User: The target is an XRE family transcriptional regulator from Dermacoccus.

Target sequence: MTPIVDEPCAATAGYPQRMPRPSRPQPYALSADWPHAPSSDPAGEAARLLALNLAAAIRGRSARSVEAATGIDHTVIGKILNGKTWADLATITRLENAFDCDLWPTRSQRRNG

Starting antibody Fv, numbered sequentially along each chain: VH: QVQLVQSGAEVKKPGASVKVSCKASGYYFLLYDIHWVRQAPGQGLEWIGKIIPENGETHFNQKFEDRATLTVDRSTSTVYMELSSLRSEDTAVYYCAKADFMGFNYWGQGTTVTVSS VL: DIQMTQSPSSLSASVGDRVTITCRTSGNIDDDLAWYQQKPGKAPKLLIYNADDLADAVPSRFSGSGSGTDYTLTISSLQPEDFATYYCQHNDDDYATFGGGTKVEIK

Structure prediction before any mutation:
């Protein structure tokens, strides 16, 4: 099985020199009204759509019930929903397996909104 | 800016029914539960029940199960609570609240229901 | 169903006092406990969720602690705006329940 990347997308210019490295903003700060307003930042938009998909997957359930079903600390889940952390690949994968659904948005979903 | 706006005060006679509305705005209505809580004068908070707006599923406090009905109009983002066979002890302020698994984070302004002969 | 017993039912305190309110549950609720503040004529306001997590914009003088069946809300230095009634609350997938409330009055 080969990767499905058969033609690279166009690259952009490198990073500016002499700028201080800003701290990475939390996902909620990349939306004007988290999670309801779209983000113009591609990573922020992915985090926002992940949070919405996660909210739909857990609706109607208590923190205790969700932690039992996923094996993931409900505080971590709450931070993802509130945009107070950047979810890692392991956490996203565990949530998708536990809920048996896609949570991470595809590139076209982020672009087409 | 999440808002829950409830219908106005009601005065009812014993044996009647009351229907209170709760119009939600400022969030994805179908993603979060709506709960109903009442408070009789000088008393504590009492949970009535909840509705899951996406599918209309309801759960009730056993005390109200035979008299309370929760419904949703998805087209207007509005939940309704109906309480039948009213008694004087049903006199209370009735609240709707938006909830996720972290708690009831937004509340309506409350609707006073007075049951008197 | 879980029963919630709050104590005391009321207390009198002065500005600057440390105030402690307890909530005992009839069975283990695994930290699925919230605390609400309610002022007269107003809807309740969420203070603490998951036993010890502060809600947004809640002053750091509020804290929650406890586990299992015994939970505590603490106000480290009571302020004039903290005179209110406080409720603990547990919710599960199909029900919620509130404690009886604790009225905090100015001495």
């Amino acid at each position: 099985m080969t990767p499905i990347v058969d033609e690279p997308c166009a690259a952009t210019a490198g990073y500016p020199q002499r700028m201080p490295r800003p701290s990475r903003p939390q996902p909620y700060a990349l939306s004007a009204d988290w999670p309801h307003a779209p983000s113009s930042d591609p990573a922020g938009e992915a985090a926002r759509l992940l949070a919405l998909n996660l909210a739909a997957a857990i609706r109607g359930r208590s923190a205790r019930s969700v932690e039992a079903a996923t094996g993931i600390d409900h505080t971590v889940i709450g931070k993802i929903l509130n945009g107070k952390t950047w979810a890692d690949l392991a956490t996203i994968t565990r949530l998708e397996n536990a809920f048996d659904c896609d949570l991470w948005p595809t590139r076209s979903q982020r672009r087409n909104g | 800016q999440v808002q829950l706006v409830q219908s106005g005060a009601e005065v009812k006679k014993p044996g009647a029914s009351v229907k209170v509305s709760c119009k939600a705005s400022g969030y994805y209505f179908l993603l979060y539960d709506i709960h109903w809580v009442r408070q009789a004068p000088g008393q504590g908070l009492e949970w009535i029940g909840k509705i899951i707006p996406e599918n209309g599923e309801t759960h009730f406090n056993q005390k109200f199960e035979d008299r309370a009905t929760l419904t949703v109009d998805r087209s207007t983002s509005t939940v309704y609570m109906e309480l039948s066979s009213l008694r004087s002890e049903d006199t209370a302020v009735y609240y709707c609240a938006k909830a996720d698994f972290m708690g009831f984070n937004y509340w309506g302004q409350g609707t006073t229901v007075t049951v008197s002969s | 169903d879980i029963q919630m017993t709050q104590s005391p039912s009321s207390l009198s305190a002065s500005v600057g006092d440390r105030v402690t309110i307890t909530c005992r549950t009839s069975g283990n609720i695994d930290d699925d406990l919230a605390w609400y503040q309610q002022k007269p004529g107003k809807a309740p306001k969420l203070l603490i969720y998951n036993a010890d997590d502060l809600a947004d914009a809640v002053p750091s003088r509020f804290s929650g602690s406890g586990s299992g069946t015994d939970y505590t809300l603490t106000i480290s230095s009571l302020q004039p705006e903290d005179f209110a009634t406080y409720y603990c609350q547990h919710n599960d997938d199909d029900y919620a329940t509130f404690g009886g409330g604790t009225k905090v009055e100015i001495k």

All structures and binding changes here are computed predictions, unconfirmed by measurement. What does VL D92N, in CDR-L3, do?

Model: Predicted affinity decreases sharply. VL D92 hydrogen-bonds to target S62, whereas the asparagine variant cannot be placed reliably on the target. The two side chains are similar in size, which suggests that the negative charge matters.

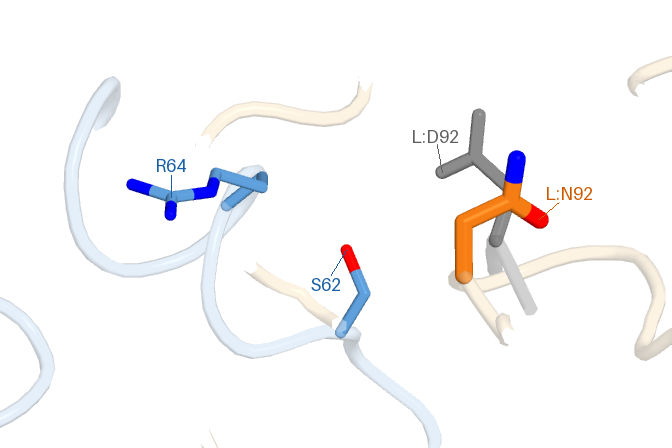
VL D92N near target S62 and R64, with the old side chain gray, the new one orange and target residues blue. Throughout, dashed lines are the polar contacts of just the one model drawn; the discussion ignores those that don't recur across predictions.

User: What about VH G26T, in CDR-H1?

Model: It scores far below the reference, still the starting design. VH G26 only grazes target D33 and H36, and the variant yields no trustworthy complex. The loop may need glycine's flexibility or small size, but the contacts don't settle that.

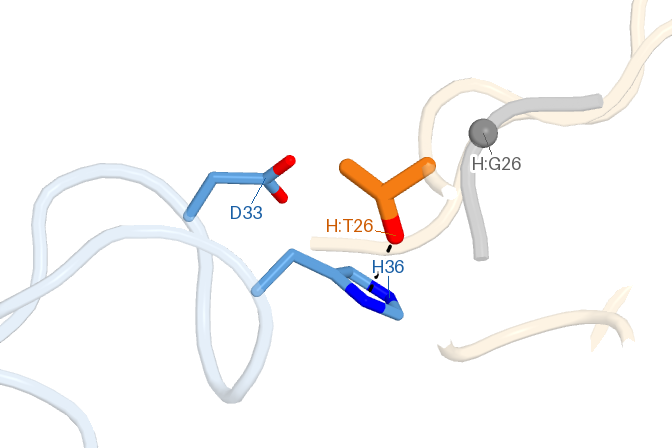
VH G26T beside target D33 and H36.

User: And VL N50Y, in CDR-L2?

Model: This swap is predicted to strengthen binding, and the variant becomes the reference. Asparagine rests against target H74. Tyrosine keeps that contact, reaches target A63 and hydrogen-bonds to target E67, while VL D30 gains packing against target R64. The larger ring probably covers this helical surface better.

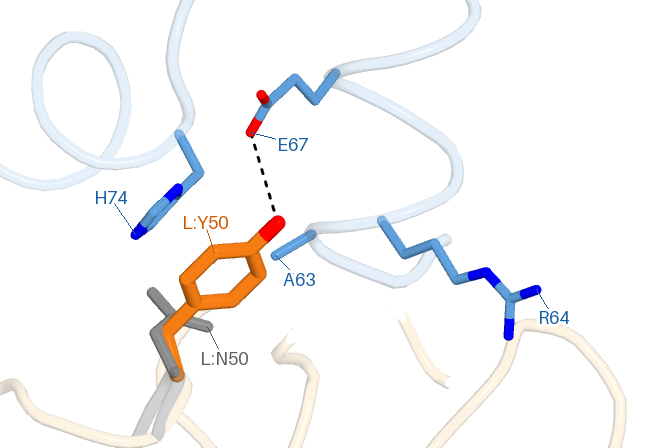
VL N50Y with target A63, R64, E67 and H74.

User: How does VL D31G, in CDR-L1, fare?

Model: It scores about level with the reference and is not carried forward. Neither residue makes a lasting contact with the target. Neighboring VL D32 loses a hydrogen bond to the backbone of target R64, apparently at little cost.

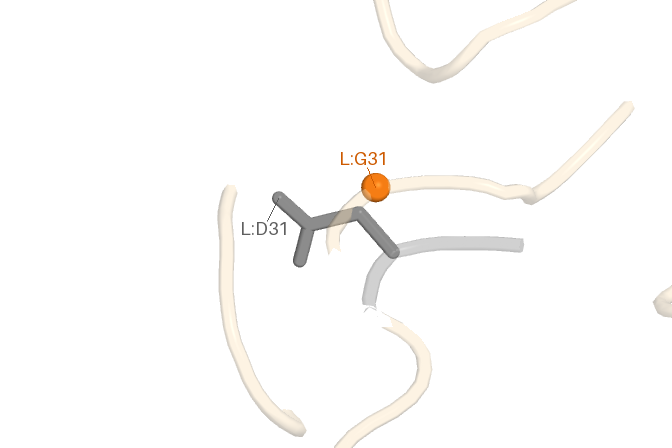
VL D31G, with no target residue near enough to show.

User: What happens with VH M102K, in CDR-H3?

Model: The variant is predicted to bind more weakly, so methionine stays. It lies against target N82, which lysine hardly reaches. VH D33 and K50 lose hydrogen bonds to the backbone of target G60, and VH F101 leaves target V66. In exchange, VH I52 meets target R59, and VH F101 gains packing against target S62 and a backbone hydrogen bond with target A63. A charge may be unwelcome where the nonpolar methionine sits.

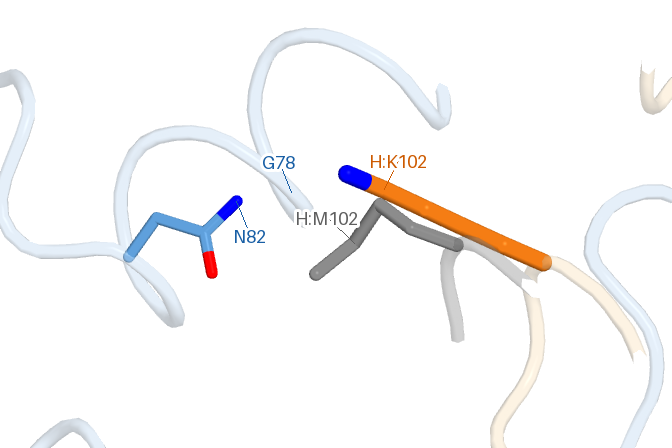
VH M102K beside target G78 and N82.

User: What does VL N91R do in CDR-L3?

Model: It is expected to hurt and is dropped. Arginine presses against target S62, which asparagine only brushes, and contacts form between VH G26 and target H36 and between VL Y50 and target R64. However, VH D33 and K50 lose their hydrogen bonds to target G60, and VH E54 stops packing against target R59. A bulky cation may fit poorly so near target R61.

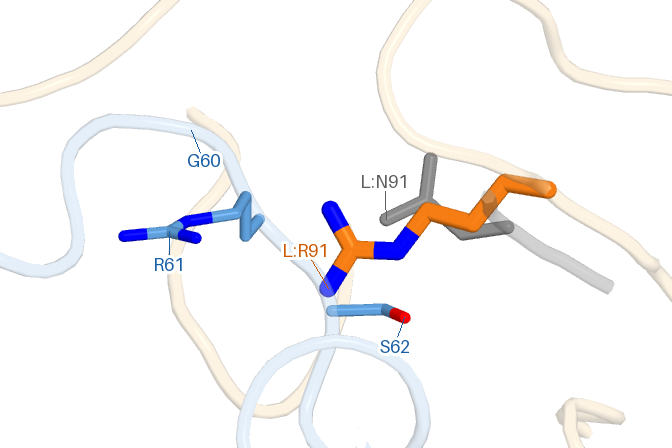
VL N91R with target G60, R61 and S62.

User: How about VH D33L, in CDR-H1?

Model: Predicted affinity increases, making this the reference, with VL Y50 retained. Aspartate hydrogen-bonds to the backbone of target G60, while leucine packs against that glycine. Also lost are the backbone-directed hydrogen bonds from VH K50 to target G60 and VL D32 to target R64, plus VH E54's packing against target R59. Glycine leaves the backbone exposed, and leucine may cover it without the cost of burying a charge.

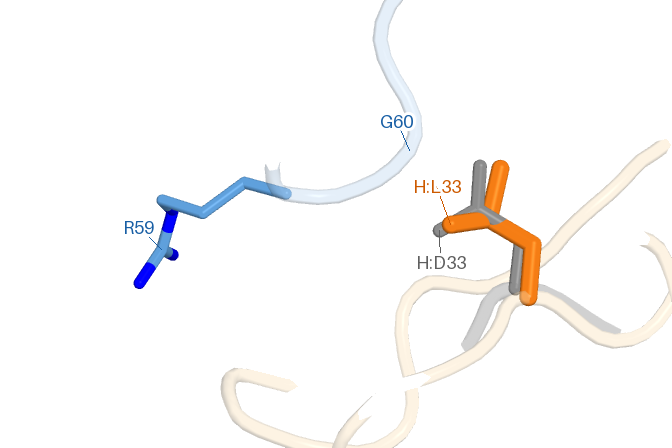
VH D33L beside target R59 and G60.

User: And VL H90W, in CDR-L3?

Model: That variant scores below the reference and is set aside. Neither side chain touches the target consistently, so the contacts offer no explanation. Tryptophan's bulk might disturb the loop that carries VL D92 and D93.

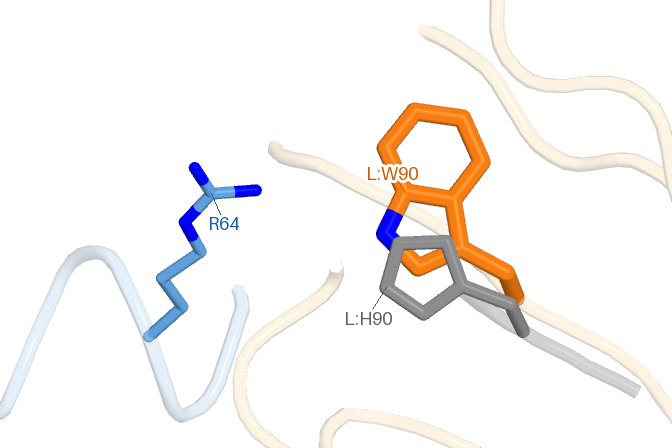
VL H90W with target R64.

User: What does VH M102K do now that VH L33 is present?

Model: It is predicted to weaken binding greatly, and methionine again stays. This time lysine keeps the packing against target N82, and VH L33 and E54 both gain packing against target R59, so the contacts don't account for the drop. Taken together, the two lysine variants suggest a penalty for stripping water from a charge here.

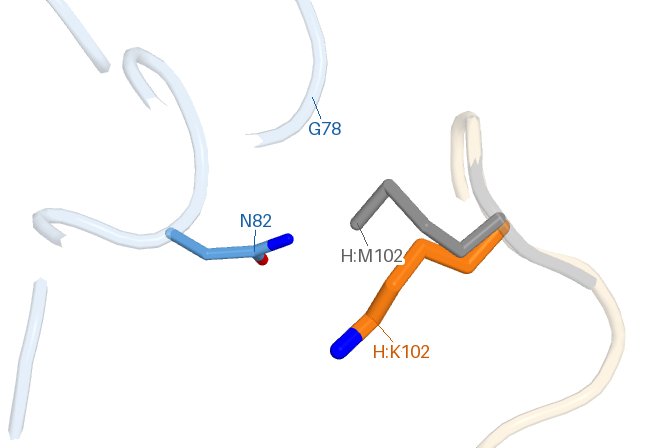
VH M102K shown with target G78 and N82.

User: What comes of VL D93Q, in CDR-L3?

Model: Predicted affinity decreases steeply, leaving the reference unchanged. Aspartate lies against target R61 and hydrogen-bonds to target S65 and to both the backbone and side chain of target S62. Glutamine merely skims target G60, R61 and S65, and VH Y32 loses its contact with target A55. This network seems to need a short, charged acceptor, which a longer neutral amide cannot replace.

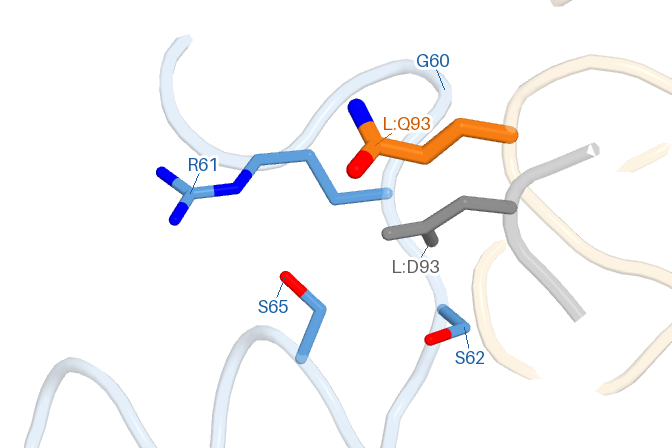
VL D93Q among target G60, R61, S62 and S65.

User: How does VH Y28H, in CDR-H1, compare?

Model: It is predicted to bind more weakly and is not kept. Tyrosine packs against target H36 and L52 and hydrogen-bonds to target R48. Histidine retains only the L52 contact. Its smaller, more polar ring may be a poorer partner for this patch.

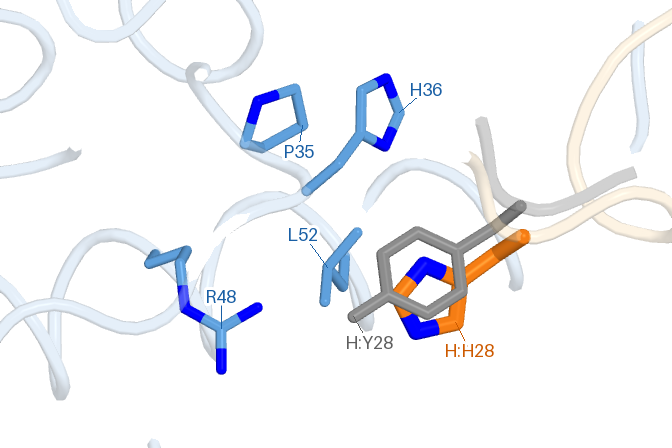
VH Y28H with target P35, H36, R48 and L52.

User: What about VL Y50F, in CDR-L2?

Model: This variant scores above the reference and replaces it. In the outgoing reference, tyrosine contacts target A63 and H74 but no longer hydrogen-bonds to target E67. Phenylalanine sits against target H74 and T75, and VL D32 picks up target A63. Packing is lost between VH Y28 and target H36, VH F101 and target G78, and VL D93 and target R61. The ring is probably the useful part of both aromatics, with the hydroxyl dispensable.

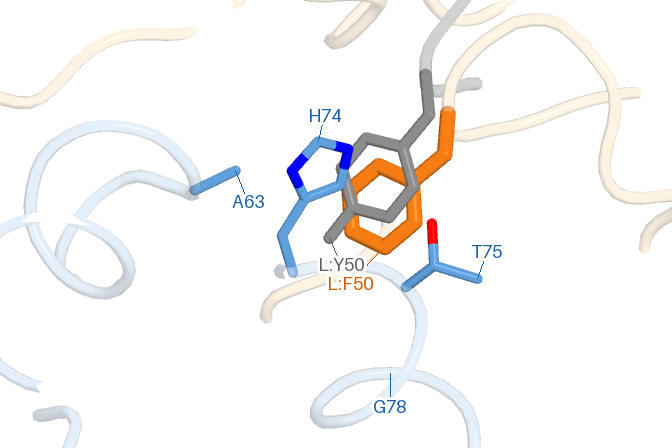
VL Y50F near target A63, H74, T75 and G78.

User: And VH F101E, in CDR-H3?

Model: The swap is expected to hurt badly, so phenylalanine remains. Its ring nestles among target I58, A63, V66, H74, I77 and L81, of which glutamate keeps only L81. Elsewhere, VH Y28 regains target H36, and VL F50 replaces VL D32 against target A63. A carboxylate is likely a poor match for this largely hydrophobic pocket.

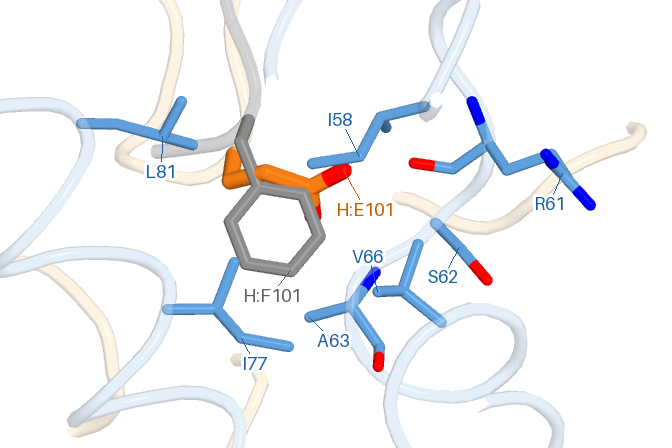
VH F101E with target residues including I58, A63, V66, I77 and L81.

User: What does VH Y28I do in CDR-H1?

Model: Predicted affinity is essentially unchanged, and the reference keeps tyrosine. Isoleucine holds the contact with target L52 and gives up the hydrogen bond to target R48. Histidine also lacks that bond yet scores lower than tyrosine, so nonpolar packing may matter more. The comparison is imperfect, because the histidine swap also removes a target H36 contact that this reference already lacks.

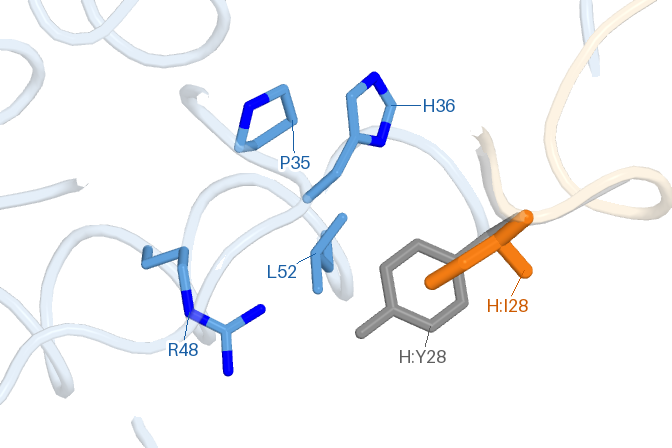
VH Y28I with target P35, H36, R48 and L52.

User: How does VH L33D, in CDR-H1, fare?

Model: Restoring aspartate is predicted to weaken binding, so leucine stays. Leucine's packing against target G60 shrinks to a glancing touch, and VH M102 loses target N82. VH K50 recovers its hydrogen bond to target G60, while VH E54 and Y28 regain packing against target R59 and H36 respectively. Swaps in both directions thus suggest that nonpolar cover here is worth more than those contacts.

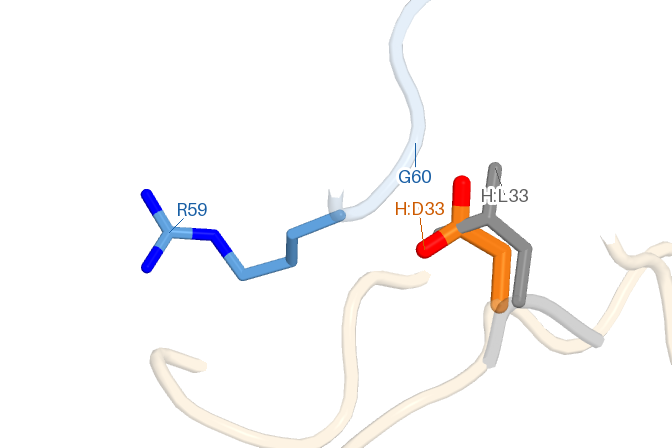
VH L33D beside target R59 and G60.

User: Which design is best overall?

Model: The one carrying VH D33L and VL N50F, the latter reached through tyrosine. It is predicted to bind far more tightly than the start, and its interface is modelled with confidence.

Its sequence: VH: QVQLVQSGAEVKKPGASVKVSCKASGYYFLLYLIHWVRQAPGQGLEWIGKIIPENGETHFNQKFEDRATLTVDRSTSTVYMELSSLRSEDTAVYYCAKADFMGFNYWGQGTTVTVSS VL: DIQMTQSPSSLSASVGDRVTITCRTSGNIDDDLAWYQQKPGKAPKLLIYFADDLADAVPSRFSGSGSGTDYTLTISSLQPEDFATYYCQHNDDDYATFGGGTKVEIK

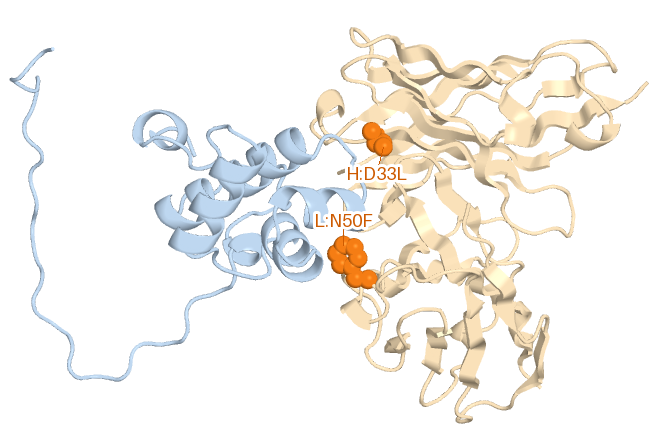
The whole final complex, with the target pale blue, the binder pale orange and the changed side chains, VH L33 and VL F50, as orange spheres.

User: What does this target want from a binder?

Model: The predictions favor a hydrophobic center: VH F101 in the pocket around target I58, V66, I77 and L81, with VH M102 alongside against target G78, L81 and N82. Nearby, they prefer leucine at VH 33 over target G60 and phenylalanine at VL 50 against target H74 and T75. At VH 28, either tyrosine or isoleucine serves against target L52.

Around that center they favor short acidic side chains, with VL D92 hydrogen-bonding to target S62 and VL D93 to target S62 and S65. The model also shows salt bridges from VH E54, VL D30 and VL D56 to target R59, R64 and K84 respectively, though no swap tests them directly.

The predictions argue against glutamate at VH 101, lysine at VH 102, aspartate at VH 33 and histidine at VH 28. They also disfavor neutral amides at VL 92 and 93, and added bulk in the form of threonine at VH 26, tryptophan at VL 90 or arginine at VL 91.